Q: The target is glyceraldehyde-3-phosphate dehydrogenase from Chryseobacterium.

Target sequence: MKEKIVQITHSTGKYTLDVAPGKLNEMQEQIDRCLNNEQAAIVIRNNNGEQFIYPSELLKNSFIAIVDKTSTEVL

Starting minibinder: SVAEEAREEIEEVKRLLREIIDDSRRGYELLERIRAVARRILRRLGRRSEGLSVSAWLVEEDDGTGRATATISIDGLPRPVVVRVERPPN

Computed backbone of the complex, before any changes:
């Protein structure tokens, strides 16, 4: 099946977070905790050891969409 | 009551959330309009808006039917406001 992505649109920019296969529920729980002031940030670590930090303050004034990663049309 | 005095504003929030779920490309634009509605509620109540936060959370179902759920959360009102709408399949 197609992968999911999280799109976050905020006044400071647009952010796209890939969701690892099988990790959608964990991502949704982290978003929920941030929106309810139970978690300070979402931290994503890539295979290069880099960290990307999305503070709850960013999420709380954002449009957050969890959607299928849409394939580019090949025509 | 707050709900009675802000009934028109709450209905406007519901309509805007419906627009978000129907056209998610305008999601942030419409969220800012919801924020403006929330500020109007606070003005009516004589309250400051500095603690106001408005977020929307849309989830498309992964079953390919087009079904989705969208939720708006408004913090900073005298009572928290949470509104949810669904987009049926097809």
């Amino acid at each position: 099946m197609k992968e999911k992505i999280v799109q976050i649109t905020h006044s400071t920019g647009k952010y796209t977070l890939d969701v690892a296969p099988g990790k959608l529920n964990e991502m949704q729980e982290q978003i929920d905790r941030c929106l309810n002031n139970e978690q300070a940030a979402i931290v994503i670590r890539n295979n290069n050891g880099e960290q990307f930090i999305y503070p709850s303050e960013l999420l709380k004034n954002s449009f957050i969409a969890i959607v299928d990663k849409t394939s580019t049309e090949v025509l | 009551s707050v709900a009675e005095e802000a009934r028109e504003e709450i209905e406007e929030v519901k309509r805007l959330l419906r627009e978000i779920i129907d056209d998610s490309r305008r999601g942030y634009e419409l969220l800012e309009r919801i924020r403006a509605v929330a500020r109007r509620i606070l003005r009516r109540l004589g309250r400051r808006s500095e603690g106001l936060s408005v977020s929307a959370w849309l989830v498309e179902e992964d079953d390919g039917t087009g079904r989705a759920t969208a939720t708006i959360s408004i913090d900073g009102l005298p009572r928290p406001v949470v509104v949810r709408v669904e987009r049926p399949p097809n």

A: Every complex discussed here is modelled, and every binding outcome is predicted rather than measured.

Q: Is S53F+S55G+W57M+L58W an upgrade for the binder?

A: No, a large predicted downgrade, with no reliable placement on the target. Binder W57 originally lies against target Q28, I31, D32, L35, I64 and I66. Methionine may cover that patch poorly, though any of these strand edits could contribute.

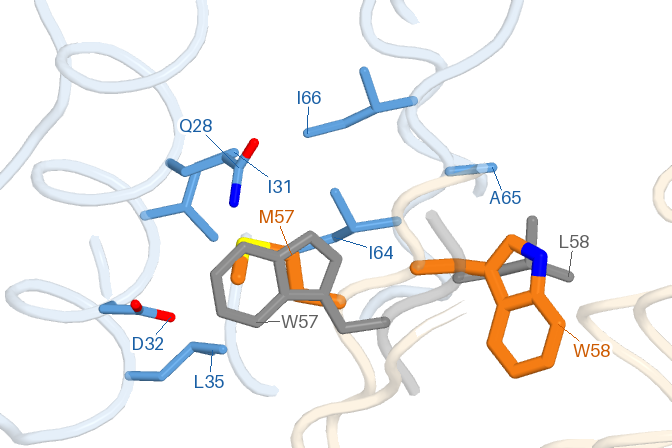
W57M+L58W near target I31, L35 and I64, with old side chains gray, new ones orange and target residues blue. Throughout, dashed lines are the polar contacts of just the one model drawn; the text goes by what most predictions agree on, which may be fewer bonds.

Q: Give a verdict on W57L+E60A: tighter, looser, or same binding?

A: Predicted to be much looser. Binder W57 loses its rings and E60 loses the side chain that meets target V67. The new contacts are uncertain, but reduced aromatic packing is a plausible cause.

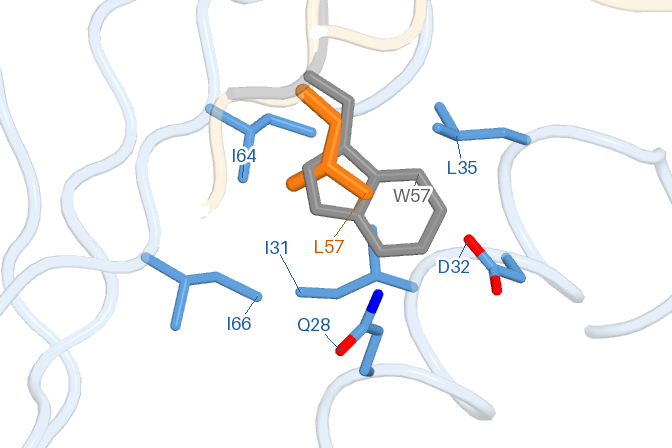
W57L beside target I31, L35, I64 and I66.

Q: Tell me plainly whether Y28Q+L31D helps or harms binding.

A: It harms predicted binding greatly, leaving no dependable pose. In the binder's second helix, Y28 normally contacts target T9, H10, S11 and F63, while binder L31 meets target S62 and F63. Polar replacements probably suit that phenylalanine poorly.

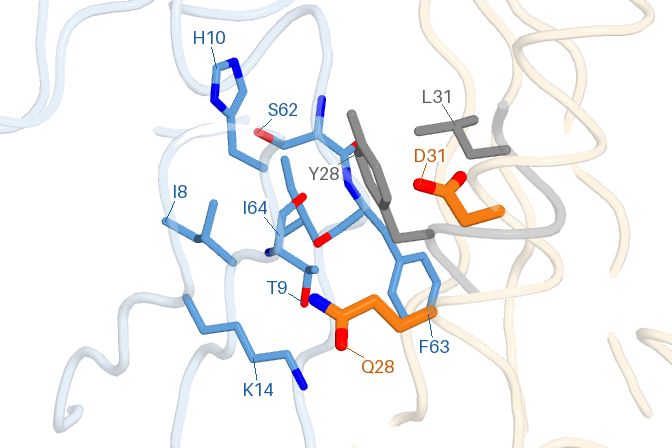
Y28Q+L31D overlaid on the earlier pose, near target T9, H10 and F63.

Q: How does Y28M+R35F+V54T+L58V alter the interaction?

A: The predicted interaction is greatly diminished, and its geometry unclear. The edits remove the binder side chains that hydrogen-bond to target N61 and the S11 backbone, and shorten one resting on target F63. Their separate effects are unknown.

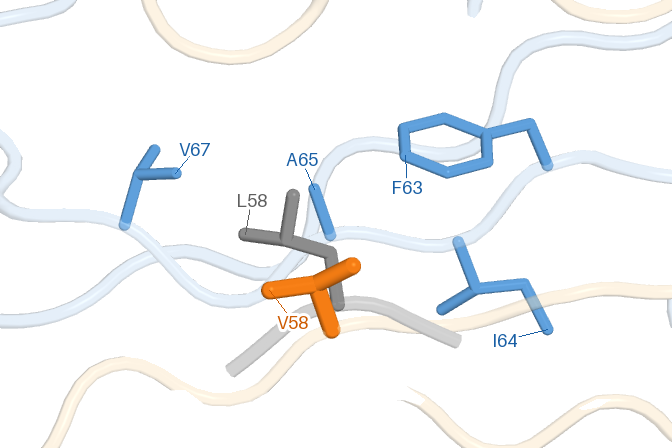
L58V beside target F63, I64 and A65.

Q: Is I20V+L31E+S55T+V59L an upgrade?

A: No, a predicted downgrade, without a trustworthy pose. Three edits are fairly conservative, but L31E puts a charge where the binder meets target F63, making it a reasonable suspect.

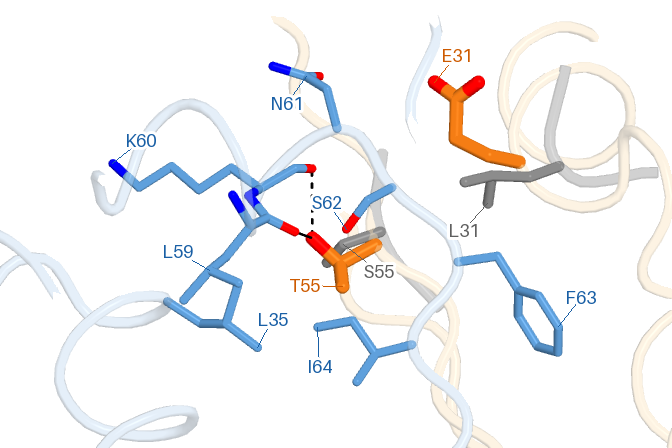
S55T+L31E near target K60, S62 and F63.

Q: Tighter, looser, or the same with S55F+A56Q?

A: Much looser in the prediction, with placement unresolved. Binder A56 pairs its backbone with target S62 and I64 and sits against F63. Glutamine might crowd this pairing, although S55F could also matter.

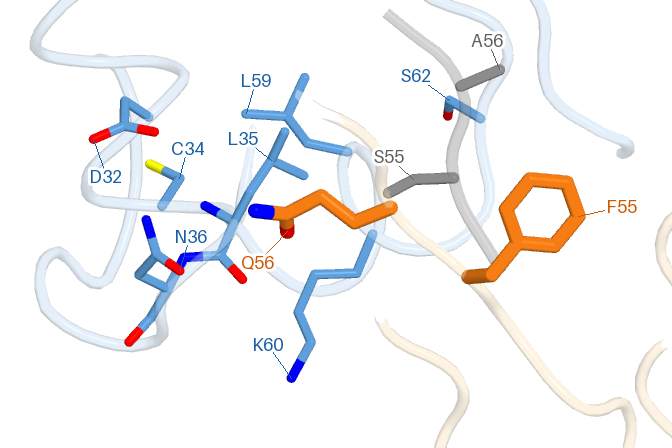
S55F+A56Q overlaid on the earlier pose, near target L35, K60 and S62.

Q: Does I20T help or harm?

A: It harms predicted binding greatly. I20, in the binder's first helix, rests against target F63. No clear pose emerges with threonine, suggesting that this spot needs a larger or less polar side chain.

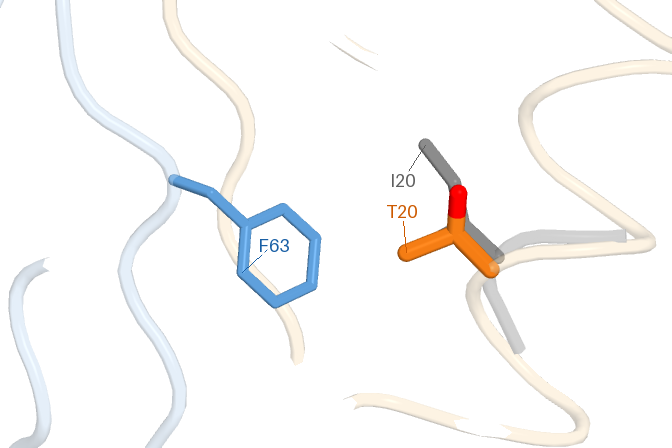
I20T beside target F63.

Q: State how G27V+Y28Q+V54R+W57H alters the interaction.

A: It is sharply diminished in the prediction. Binder Y28 and W57 both give up broad packing surfaces, and valine adds bulk where binder G27 grazes target F63. Without a settled pose, the cause stays open.

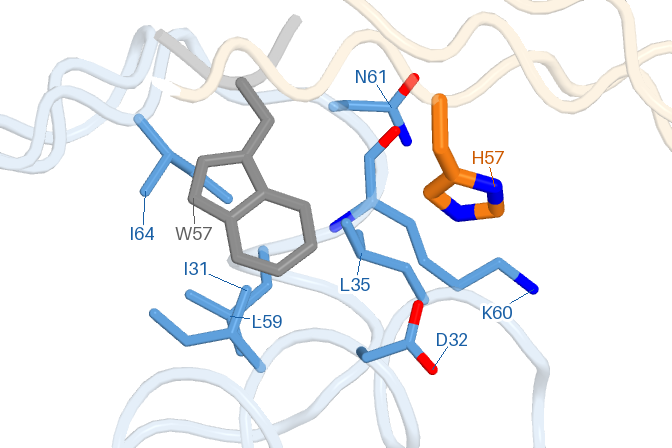
W57H overlaid on the earlier pose, near target I31, L35 and I64.

Q: Is G27M+S55Y+A56V+V59W an upgrade?

A: No, a large computed downgrade. Every edit enlarges a binder residue near target K60, F63 or I66. Crowding is plausible, but the pose is too uncertain to show it.

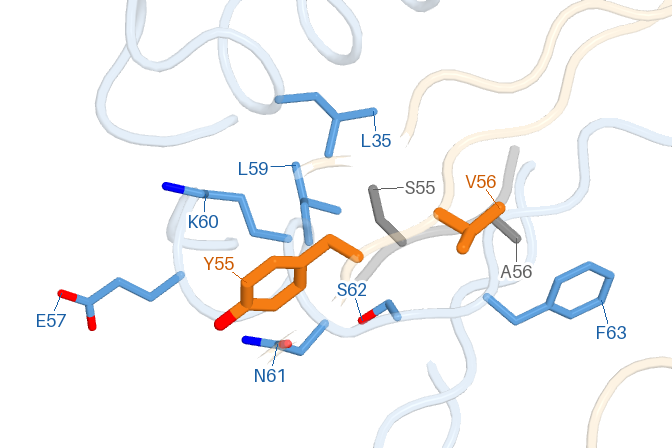
S55Y+A56V overlaid on the earlier pose, near target L35, K60 and F63.

Q: What is the verdict on R47L+S55W?

A: Predicted to be tighter, so this mutant becomes the running best. Binder W55 keeps serine's contact with target K60 and also reaches L35, while binder S53 trades packing against target K60 for a hydrogen bond to its backbone. The added nonpolar contact may help. Binder loop position 47 has no consistent target contact before or after, but its contribution cannot be excluded.

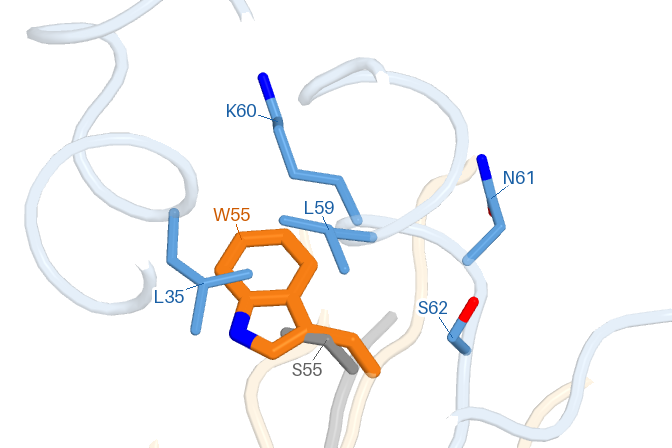
S55W beside target L35 and K60.

Q: Does adding S24A+R35K+E60L+D62T help or harm?

A: It harms predicted binding greatly, and no convincing pose remains. Binder R35 normally hydrogen-bonds to target N61, and binder E60 and D62 lie by target K4. Losing that bond or the acidic groups near the lysine might be responsible.

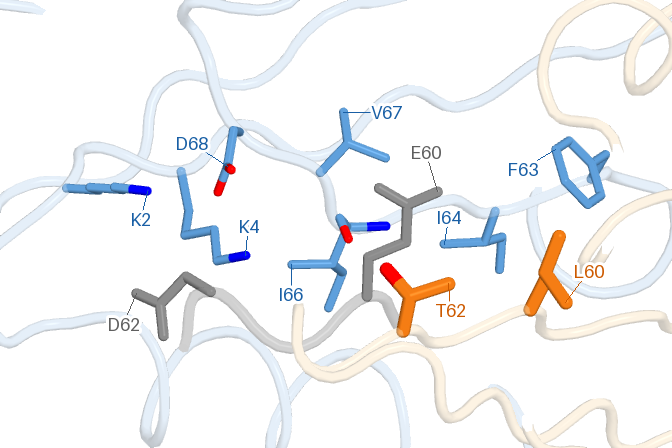
E60L+D62T overlaid on the earlier pose, near target K4, V67 and D68.

Q: How does L58P alter the interaction?

A: The modelled interaction is greatly diminished, with no reliable placement. Binder L58 forms backbone hydrogen bonds with target I64 and I66. Proline lacks the amide hydrogen and fits strands poorly, so it probably breaks the pairing.

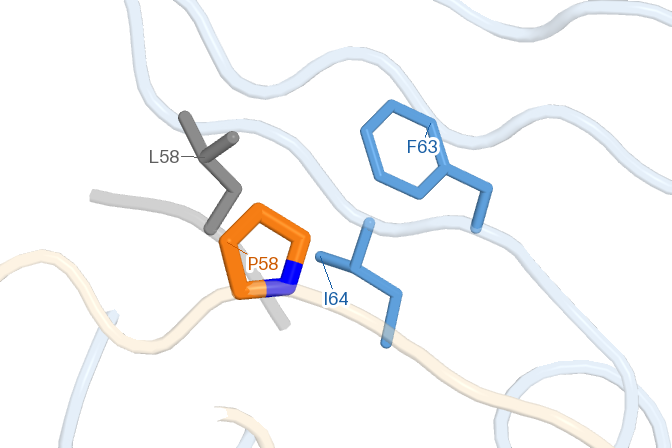
L58P overlaid on the earlier pose, beside target F63 and I64.

Q: Is L52S an upgrade?

A: No, a large predicted downgrade. Either residue in this binder loop only brushes target N61, so direct contact explains little. Elsewhere, binder Y28 loses target F63, and binder R35 and S53 lose hydrogen bonds to target N61 and K60, respectively. Leucine may help hold the binding face in shape.

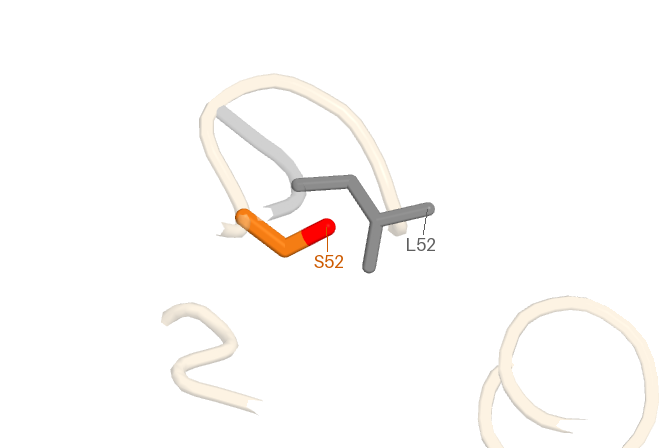
L52S, with no target residue close enough to draw.

Q: Give a verdict on W57Y: tighter, looser, or the same?

A: Tighter, by prediction, and it becomes the running best. Tyrosine keeps the contacts with target I31, L35, I64 and I66 while giving up polar Q28 and D32. Binder L58 gains target A65, although binder E60 now sits near the like-charged target D68. The smaller aromatic may settle better into the hydrophobic patch.

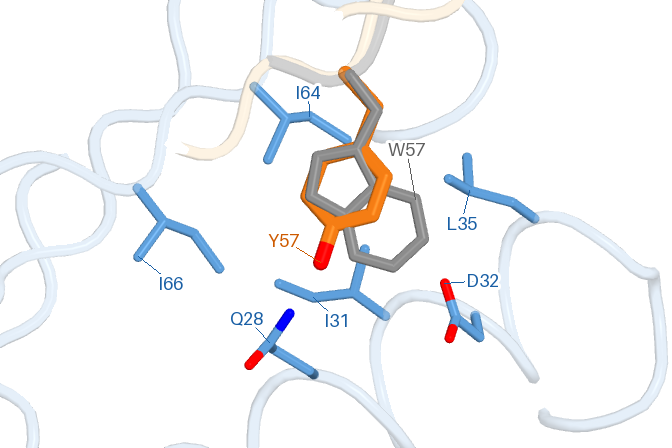
W57Y beside target I31, L35, I64 and I66.

Q: Tell me plainly whether E32Q+W55S+E60A+I74A helps or harms.

A: It helps predicted binding, and all four edits enter the running best. Restored binder S55 loses target L35 but pairs its backbone with target K60. Binder A60 keeps its backbone bond to target I66, gives up target K4 and V67, and carries no charge to repel target D68. Binder S53 also bonds to target N61 instead of K60, while binder A56 loses target F63. Better pairing and less repulsion may explain the gain, but no edit is isolated, including those at binder positions 32 and 74, which lack lasting target contacts.

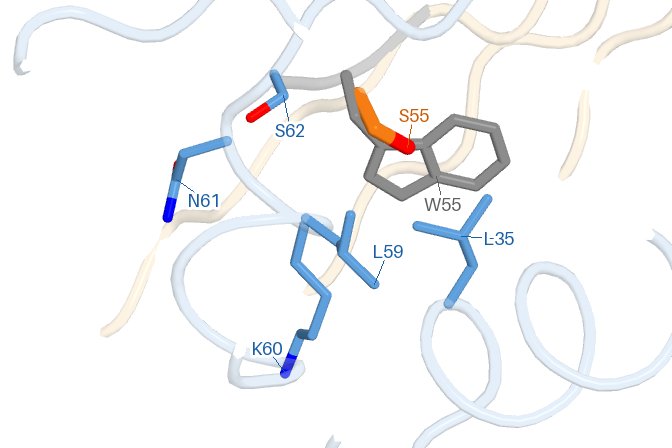
W55S beside target L35, K60 and N61.

Q: State how Y28E+R35K+V54K+D62F alters the interaction.

A: The predicted interaction is greatly diminished, and the pose is doubtful. Replacing binder Y28 with a charge near target F63 is one likely cost, and disturbing binder R35's bond to target N61 is another.

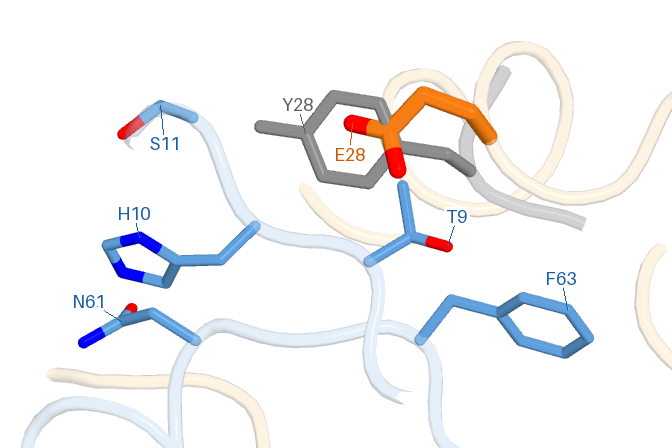
Y28E overlaid on the earlier pose, near target T9, H10, S11 and F63.

Q: Is L31A+A60L an upgrade?

A: No, more of a predicted sidegrade, so the running best stays. Binder A31 no longer reaches target S62 or F63, and binder Y28 loses its bond to target S11. Binder L60 and V59 gain packing against target V67 and I66, respectively, which may compensate.

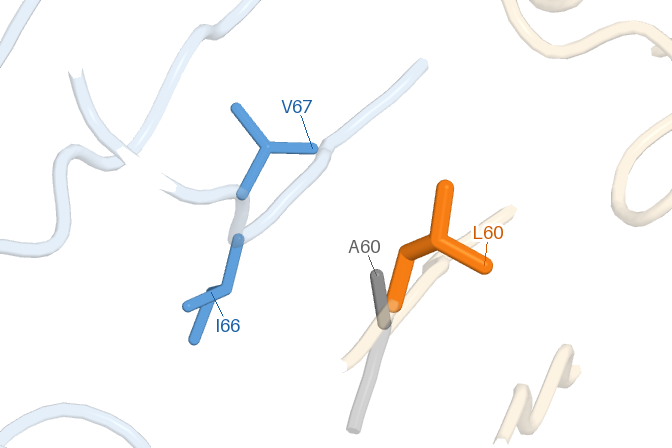
A60L beside target I66 and V67.

Q: Tighter, looser, or the same with R35T+Y57M+A60G+P80H?

A: Predicted to be much looser. Binder M57 retains target I31 and I64 but loses L35 and I66, and binder positions 35 and 53 lose their hydrogen bonds to target N61. A new bond from binder H80 to target N36 apparently cannot make up the difference.

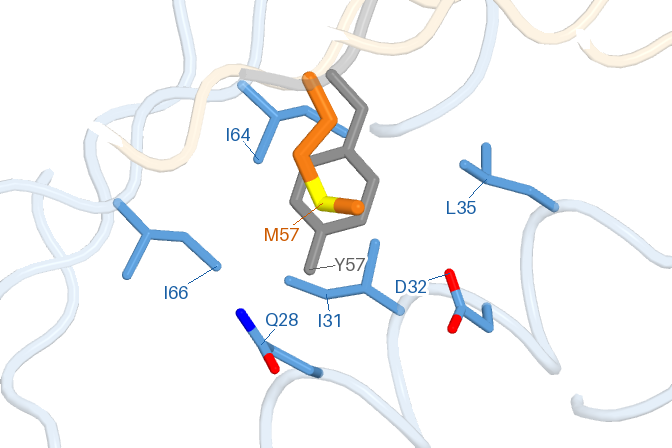
Y57M beside target I31, L35, I64 and I66.

Q: Does L58F help or harm?

A: Neither, really, in the prediction, and it is not carried forward. Phenylalanine keeps the packing against target F63 and A65 and the backbone bonds to I64 and I66. Binder V59 gains target I66 without evident benefit.

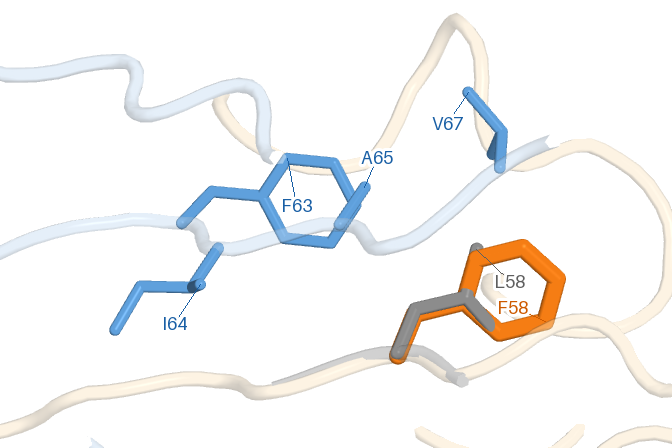
L58F beside target F63, I64 and A65.

Q: Which design is best overall?

A: The one carrying E32Q+R47L+W57Y+E60A+I74A, which has a confidently modelled interface and is predicted to bind far better than the start.

Its sequence: SVAEEAREEIEEVKRLLREIIDDSRRGYELLQRIRAVARRILRRLGLRSEGLSVSAYLVAEDDGTGRATATISADGLPRPVVVRVERPPN

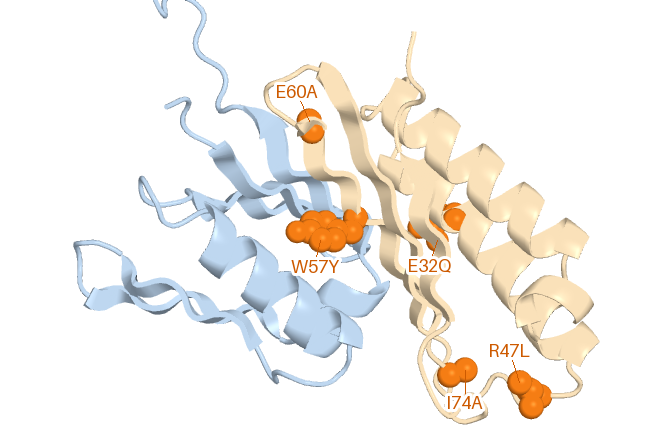
The whole final complex, with the target pale blue, the binder pale orange and side chains that differ from the start as orange spheres.

Q: What does this target want from a binder?

A: The predictions favor a binder strand, spanning positions 54 to 60, whose backbone pairs along target K60 to I66. Binder position 57 does best with an aromatic against target I31, L35, I64 and I66, and tyrosine beats tryptophan. Binder position 58 accepts leucine or phenylalanine, but not proline. Small residues serve at binder positions 55, 56 and 60, though W55 and L60 also appear in mutants that fare well.

Around target F63, the predictions favor hydrophobic cover from binder I20, Y28 and L58. Binder L31 adds to it, but alanine is tolerated there alongside A60L. They also favor keeping binder L52, and the hydrogen bonds from binder R35 and S53 to target N61.

Avoid threonine at binder position 20 and serine at 52. Charges facing target F63, bulk at binder position 56 and acid at binder position 60, near target D68, also look unfavorable, though that evidence comes only from combined edits.